Designing a minibinder against a porin family protein

The target is a porin family protein from an uncultured Draconibacterium species.

Target sequence: MKKIVLVLICVWLIQPGFSQQNKNSYFDQVGVMIAPGFSTVMGGDSWSGTFGFQLGIESRIYRMNENSSVYGGVLFSLQGASYEEIFSDYVSEKYAGKVTLGYISIPILYNYLSDNGFYAEAGIQPGFLISANDKLDGGESYDYKDAINSFDLAIPVGAGFWINEKLSVGARAVFGLTNINSSESYDSDQTDRNFLLLGVVRYNFKKE

Starting binder sequence: MSEFKKLQQEKAKKAYMLLRRVTRKIKRNNDDDDDSKIAAYQLYLYFKKIPAAKNIEELEKYYNKFMEIYEEYEKKEEQ

Here is the predicted structure of the unmutated complex.
């Protein structure tokens, strides 16, 4: 009961921000974001990291108060992981390849902005698979879309700094929560989750 | 694309996915079981023959042998 009461108190404290209608509560501070970085898959022991990125548009969709807002966005995300498998110490042959996944991702982020321009953000990020390929080194590329779940749910967490009124730099980690392996995958009994670690550059088209 | 090439691609893809499943299982289980490692290498060798098959008779021969080894491996893992 104490934990339930604490949750209800936290919800009540959030309500004052809702009741304070402010003049900038809808689709302001629209910007472009470019976020190169590191991508891997967690849950197996044969995945290694590869280059990944996100690119798209983010906007403040609701302003709670001077320091707190909700951001929403539409991003293209290219991610995945590399792998290398060996058979034994005695057999010199091995195989390697790369799984590449393309998503349209929709982050919804609580964003805290301090007076000195530091920000921190966290939220949820549903994502929808638009492509999947497995490329074997020295071999063919295989369309992997039927083996990957069409829906991905993740938690983005980030922090950075506004250099000026239009430009920020920061970092974002995106922790996948859902298994990427579809029910049609031969690995469907394995839980593999996406992970991204990104540097983020954001440019807002308009200043306040 | 010919009917043969389509079938060859389908079977090569399935064989590759099953090979990946086996090698990941061995690594995850930290198996020092030589029988599992031998099975994985045999699967790899037959997998390579599938996209290189020249006709349907070869394709079926290599694919069926691959599946035979795979199914035997899966039976042992269930025990």
């Amino acid at each position: 009961m104490k934990k339930i009461v604490l949750v209800l108190i936290c919800v009540w404290l959030i309500q004052p921000g809702f009741s304070q209608q402010n003049k900038n509560s809808y689709f302001d501070q629209v910007g472009v974001m470019i976020a190169p970085g590191f991508s891997t898959v967690m849950g197996g022991d044969s995945w290694s990291g590869t280059f990944g990125f996100q690119l798209g548009i983010e906007s403040r969709i609701y302003r709670m108060n001077e320091n707190s807002s909700v951001y929403g966005g539409v991003l293209f995300s290219l991610q995945g992981a590399s792998y290398e498998e060996i058979f034994s110490d005695y057999v010199s042959e091995k195989y390697a390849g790369k799984v590449t996944l393309g998503y349209i991702s929709i982050p919804i982020l609580y964003n805290y902005l301090s007076d000195n321009g530091f920000y921190a953000e966290a939220g949820i990020q549903p994502g929808f698979l638009i492509s999947a390929n497995d490329k074997l080194d020295g071999g063919e590329s295989y369309d992997y879309k039927d083996a990957i779940n069409s829906f991905d749910l993740a938690i983005p967490v980030g922090a950075g700094f506004w250099i000026n009124e239009k430009l920020s730099v920061g970092a974002r980690a995106v922790f996948g929560l859902t298994n990427i392996n579809s029910s049609e995958s031969y690995d469907s009994d394995q839980t593999d989750r996406n992970f991204l670690l990104l540097g983020v550059v954001r440019y807002n088209f308009k200043k306040e | 694309m010919s009917e043969f090439k389509k079938l060859q691609q389908e079977k090569a893809k399935k064989a590759y996915m099953l090979l990946r499943r086996v090698t990941r299982k061995i690594k995850r289980n930290n198996d020092d079981d030589d029988d599992s490692k031998i099975a994985a290498y045999q699967l790899y060798l037959y997998f390579k023959k599938i996209p290189a098959a020249k006709n349907i008779e070869e394709l079926e021969k290599y694919y069926n042998k691959f599946m035979e080894i795979y199914e035997e491996y899966e039976k042992k893992e269930e025990q």

All structures and binding outcomes here are a computer model's predictions, not measurements.

What does Pro51Phe, in the binder's second helix, do?

Result: The modelled interaction gets much weaker, and the starting design remains the parent sequence, the one that receives the next edit. The proline only grazes target Glu140, and with phenylalanine the binder cannot be placed reliably. A bulky, greasy ring may suit this acidic edge poorly, though so faint a contact does little to explain the drop.

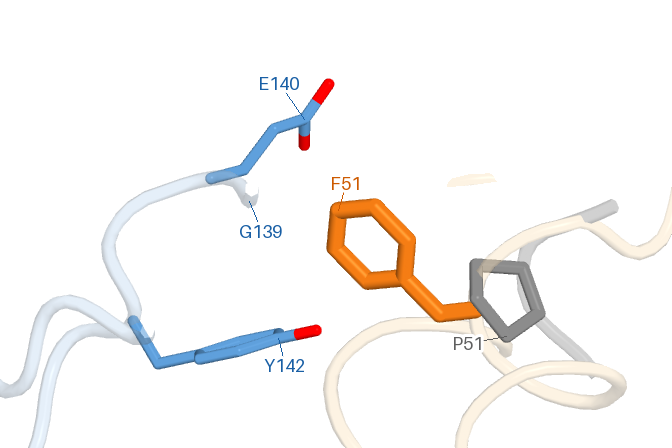
Pro51Phe near target Gly139, Glu140 and Tyr142, with the old side chain gray, the new one orange and target residues blue. Here and below, any dashes link polar atoms that lie close in one sampled model; only those that persist from model to model count as bonds in the text.

What happens with Leu19Ala, in the binder's first helix?

Result: This design has a weaker modelled interaction and is set aside. The leucine rests against target Tyr95, while the alanine version has no dependable predicted structure with the target. A lone methyl group is probably too short to cover the tyrosine ring as leucine does.

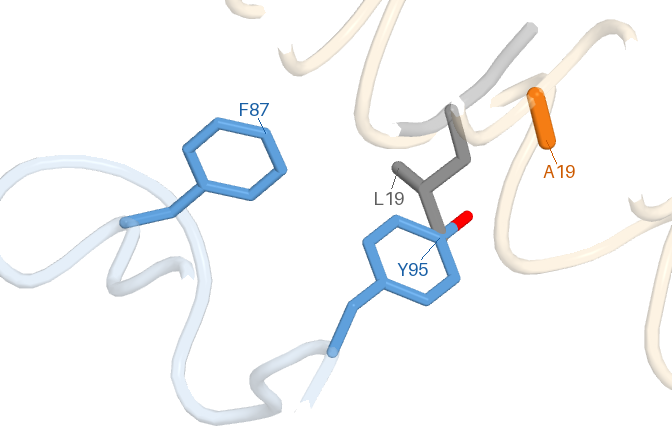
Leu19Ala with target Phe87 and Tyr95.

How does the binder fare with Arg20Ile in its first helix?

Result: The modelled interaction weakens sharply, so Arg20 stays. The arginine lies against target Tyr83 and Tyr95 and forms a salt bridge with target Glu85. Where the edited binder would sit is uncertain, but isoleucine has neither the reach nor the charge that likely lets arginine serve aromatic and acidic partners at once.

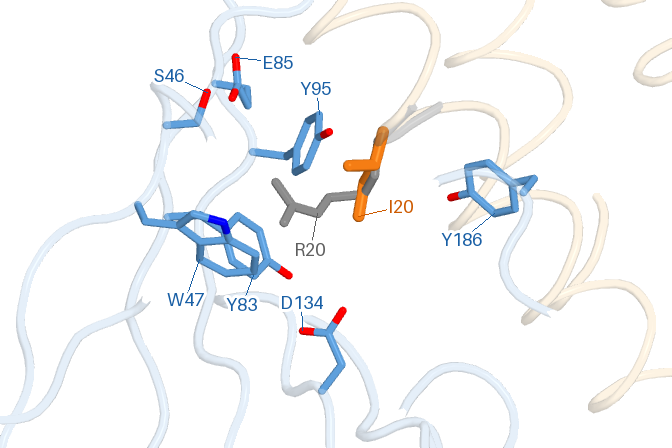
Arg20Ile among target residues including Tyr83, Glu85 and Tyr95.

What is the effect of Lys13Ile, earlier in the same binder helix?

Result: A much weaker modelled interaction follows, and the edit is dropped. The lysine packs against target Tyr142, hydrogen-bonds to the backbone of target Asp143 and pairs with target Asp146. No clear binding arrangement emerges for isoleucine. It cannot make either polar contact, which plausibly accounts for the loss.

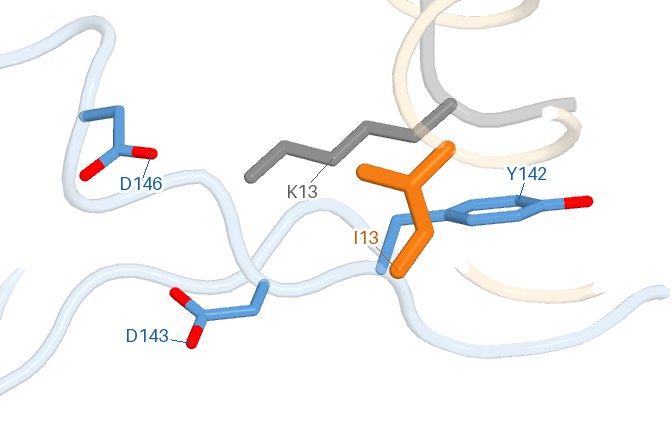
Lys13Ile with target Tyr142, Asp143 and Asp146.

What comes of Gln9Tyr, toward the start of the binder's first helix?

Result: The modelled interaction gets stronger, and this design becomes the parent sequence. The glutamine has no lasting contact with the target, whereas the tyrosine leans on target Tyr142 and hydrogen-bonds to the backbone of target Asp143. A ring tipped with a hydroxyl seems well suited to this strand, extending the interface from a position with no contact to lose.

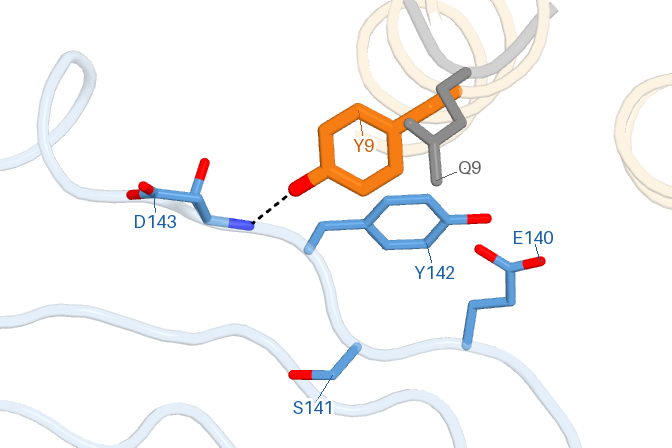
Gln9Tyr beside target Glu140, Ser141, Tyr142 and Asp143.

How does Lys48His, in the binder's second helix, turn out?

Result: The modelled interaction becomes far weaker, and Lys48 is retained. The lysine's salt bridge with target Glu93 gives way to a glancing contact between histidine and target Leu136. Shorter and mostly uncharged, histidine is probably a poor partner for the glutamate. Contacts also shift on the other helix: binder Tyr16 gains a hydrogen bond to target Asp134, but binder Arg21 loses its salt bridge with target Asp187, and binder Thr23 its hydrogen bond to target Tyr95.

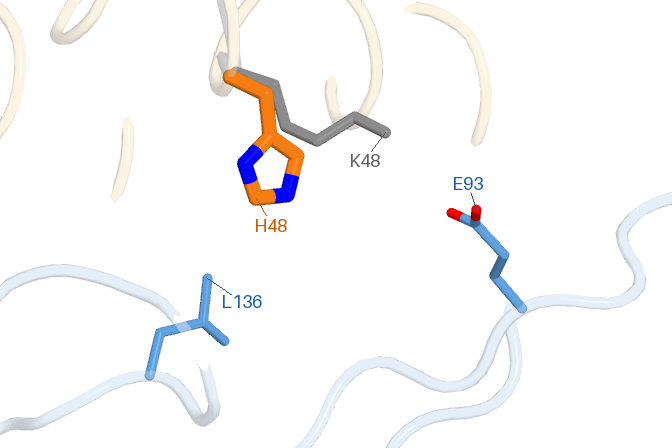
Lys48His with target Glu93 and Leu136.

What does Tyr9Trp/Tyr44Lys, one edit in each binder helix, do?

Result: Together they greatly weaken the modelled interaction, and neither is kept. In the parent sequence, binder Tyr9 engages target Tyr142 and Asp143, while binder Tyr44 sits against target Phe87, Glu93 and Tyr95 and hydrogen-bonds to that glutamate. The new complex is too uncertain to read. Losing the hydroxyl at position 9 or the ring at position 44 could be responsible, and this design cannot separate the two edits.

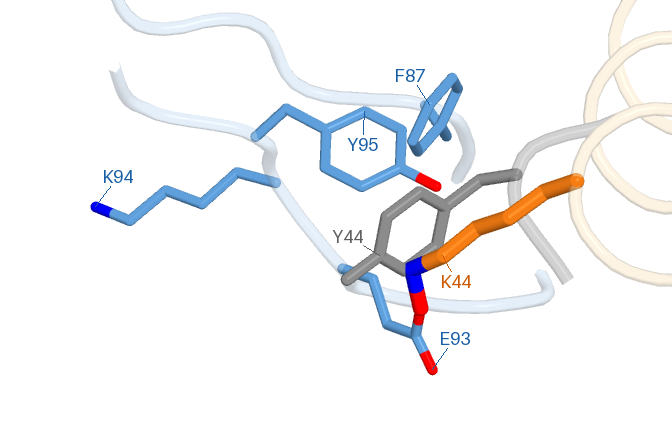
Tyr44Lys with target Phe87, Glu93, Lys94 and Tyr95.

What happens with Lys13Arg/Tyr41Gln, again spanning both binder helices?

Result: The modelled interaction is much weaker, leaving the parent sequence as it is. Binder Lys13 contacts target Tyr142 and the Asp143 backbone, and binder Tyr41 covers target Phe87 and Val91 while hydrogen-bonding to target Glu93. The edited binder finds no convincing placement. Arginine keeps the charge but has a broader tip, and glutamine gives up an aromatic face, so either edit or both may be costly.

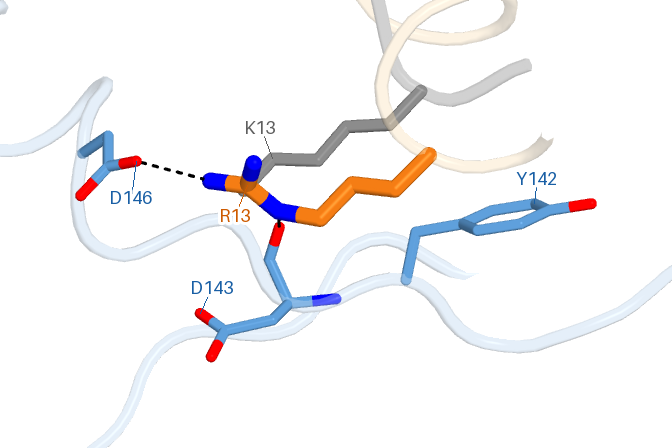
Lys13Arg with target Tyr142, Asp143 and Asp146.

How does the binder fare with Lys14Val/Tyr16Ile in its first helix?

Result: The modelled interaction holds about steady, and the pair is not carried forward. Valine touches target Tyr186, as the lysine does. Isoleucine keeps the tyrosine's packing with target Tyr95, Leu136 and Tyr142 but loses both the packing and the hydrogen bond with target Tyr83. A few contacts elsewhere also disappear. Both positions appear to tolerate change, perhaps because most of their nonpolar contact survives, though the edits could also offset each other.

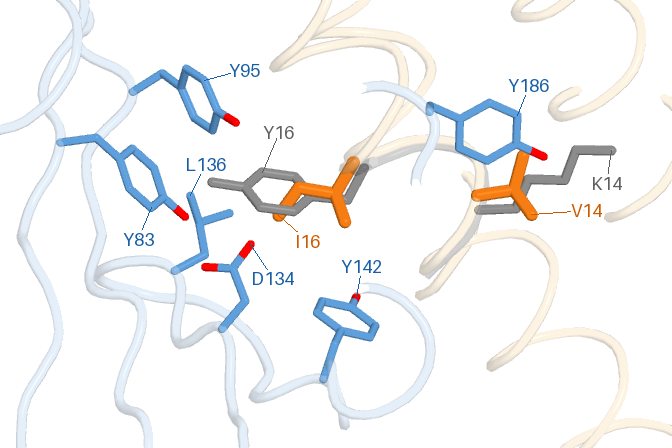
Lys14Val/Tyr16Ile with target residues including Tyr83, Tyr95, Leu136, Tyr142 and Tyr186.

What is the effect of Met17Ile, midway along the binder's first helix?

Result: It makes the modelled interaction far weaker, so Met17 stays. Both side chains meet target Tyr144 and Tyr186, so the direct partners do not explain the result. Nearby, binder Arg21 loses its salt bridges with target Asp187 and Asp189, and binder Tyr16 its packing with target Tyr83, while binder Arg20 gains a salt bridge with target Asp134. Isoleucine branches close to the backbone and may seat the helix differently from flexible methionine.

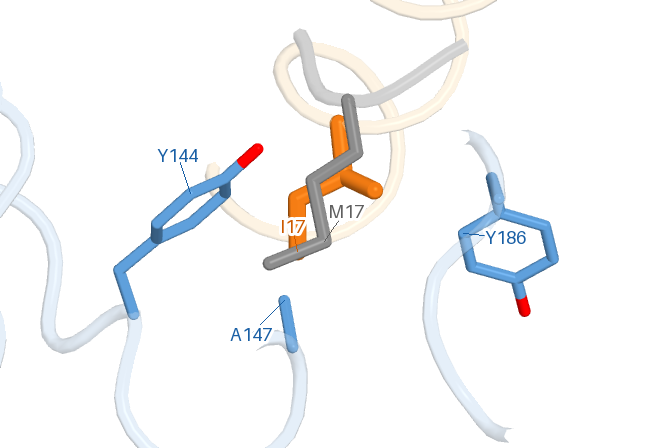
Met17Ile with target Tyr144, Ala147 and Tyr186.

What comes of Arg21His, one turn further along that binder helix?

Result: A stronger modelled interaction follows, and His21 joins Tyr9 in the parent sequence. Like the arginine, histidine packs against target Tyr186 and hydrogen-bonds to its backbone. It trades salt bridges with target Asp187 and Asp189 for packing and a hydrogen bond with Asp187. Binder Arg28 now pairs with that same aspartate, while binder Lys14 leaves target Tyr186. The compact polar ring may fit this loop closely enough to outweigh the lost charge.

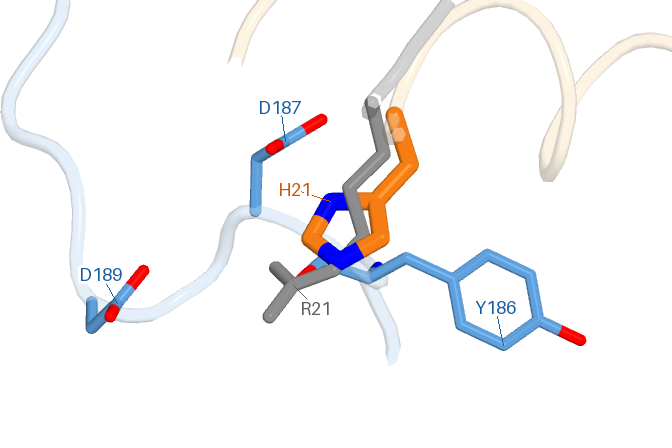
Arg21His with target Tyr186, Asp187 and Asp189.

How does Asp32Lys, in the loop between the binder's first two helices, turn out?

Result: The modelled interaction is essentially unchanged, and Asp32 remains. Neither side chain makes a persistent contact with the target. Although the binding site is rich in acidic residues, this charge reversal is probably too far away to matter.

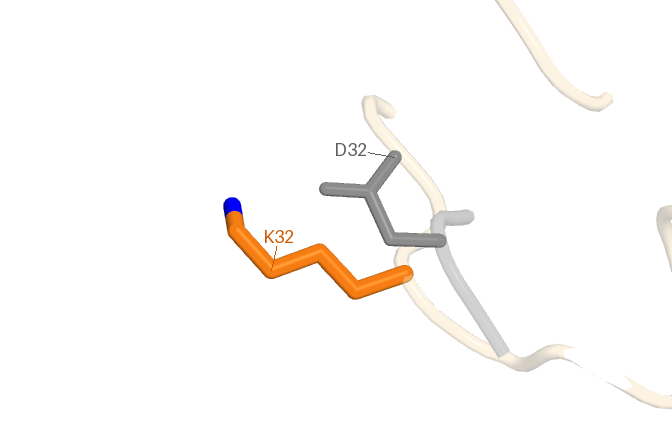
Asp32Lys, with no target residue near enough to be drawn.

What does Tyr16His/Lys37Gln, in the binder's first and second helices, do?

Result: The modelled interaction strengthens, and both edits enter the parent sequence. The tyrosine hydrogen-bonds only to target Tyr83, whereas histidine bonds to target Tyr83, Tyr95 and Asp134. It also gives up packing with target Leu136 and adds packing with target Asp134 and Tyr144. At binder position 37, contact with target Ser88 becomes a light brush with target Phe87. Elsewhere, binder Arg20 and Arg24 pick up target Ser46, while some polar links lapse, including binder Arg28 with target Asp187. The richer hydrogen bonding around histidine is a plausible cause, but neither edit is tested alone.

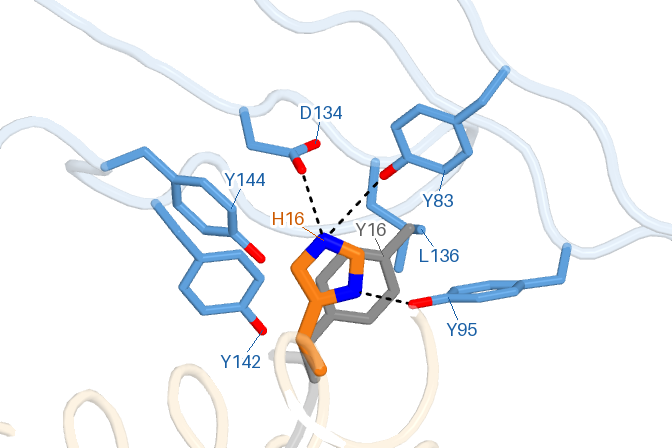
Tyr16His among target Tyr83, Tyr95, Asp134, Leu136, Tyr142 and Tyr144.

What happens with Pro51Arg, in the binder's second helix?

Result: Little changes in the modelled interaction, and the edit is not adopted. The proline has no regular target partner in this parent sequence. Arginine forms a salt bridge with target Glu140, but binder Arg20 loses its hydrogen bond to the backbone of target Ser46. This edge seems to accept a flexible, charged side chain more readily than the earlier phenylalanine, without rewarding it.

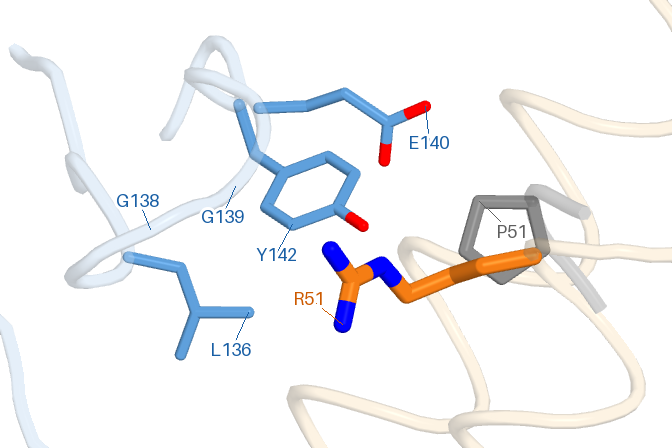
Pro51Arg near target residues including Leu136, Glu140 and Tyr142.

How does the binder fare with Lys27Arg, late in its first helix?

Result: The modelled interaction stays about the same, so Lys27 is kept. Both side chains lie against target Asp45 and form a salt bridge with target Glu85. Arginine adds contact with target Ser46 and hydrogen-bonds to the target backbone at Glu84 instead of Asp45. Meanwhile, binder Arg20 loses its links to target Ser46 and Glu85, and binder His16 its packing with target Tyr83. The larger group appears to redistribute contacts for no net gain.

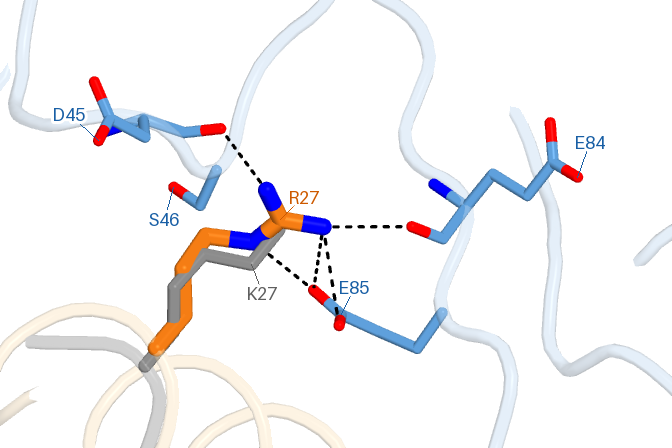
Lys27Arg with target Asp45, Ser46, Glu84 and Glu85.

Which design comes out best overall?

It carries Gln9Tyr/Tyr16His/Arg21His/Lys37Gln. Its modelled interaction is much stronger than that of the starting design, and its interface is predicted with confidence.

Final binder sequence: MSEFKKLQYEKAKKAHMLLRHVTRKIKRNNDDDDDSQIAAYQLYLYFKKIPAAKNIEELEKYYNKFMEIYEEYEKKEEQ

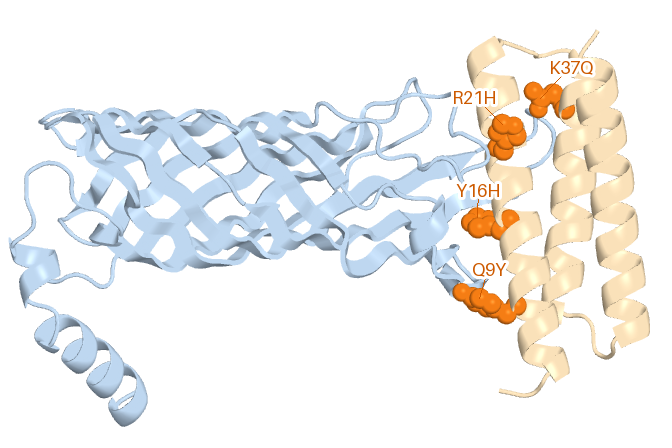
The whole final complex, with the target pale blue, the binder pale orange and side chains that differ from the start as orange spheres.

What does this target want from a binder?

The site mixes tyrosines with acidic residues, and the predictions favor side chains that can both pack and make polar bonds. Along the binder's first helix, that means tyrosine at 9 and lysine at 13 for target Tyr142 and Asp143, arginine at 20 for target Tyr83, Tyr95 and Glu85, and histidine at 21 for target Tyr186 and Asp187. Histidine at 16, favored in combination with glutamine at 37, bonds into the target's tyrosine cluster. Among these polar groups, flexible methionine at 17 and leucine at 19 supply nonpolar cover for target rings.

On the binder's second helix, the predictions favor lysine at 48 opposite target Glu93. They also support keeping the tyrosines at 41 and 44 against target Phe87, though that evidence comes only from paired edits.

They disfavor isoleucine at binder positions 13, 17 and 20, alanine at 19, histidine at 48 and phenylalanine at 51. Extra positive charge at 32 or 51, or arginine in place of lysine at 27, brings no predicted benefit.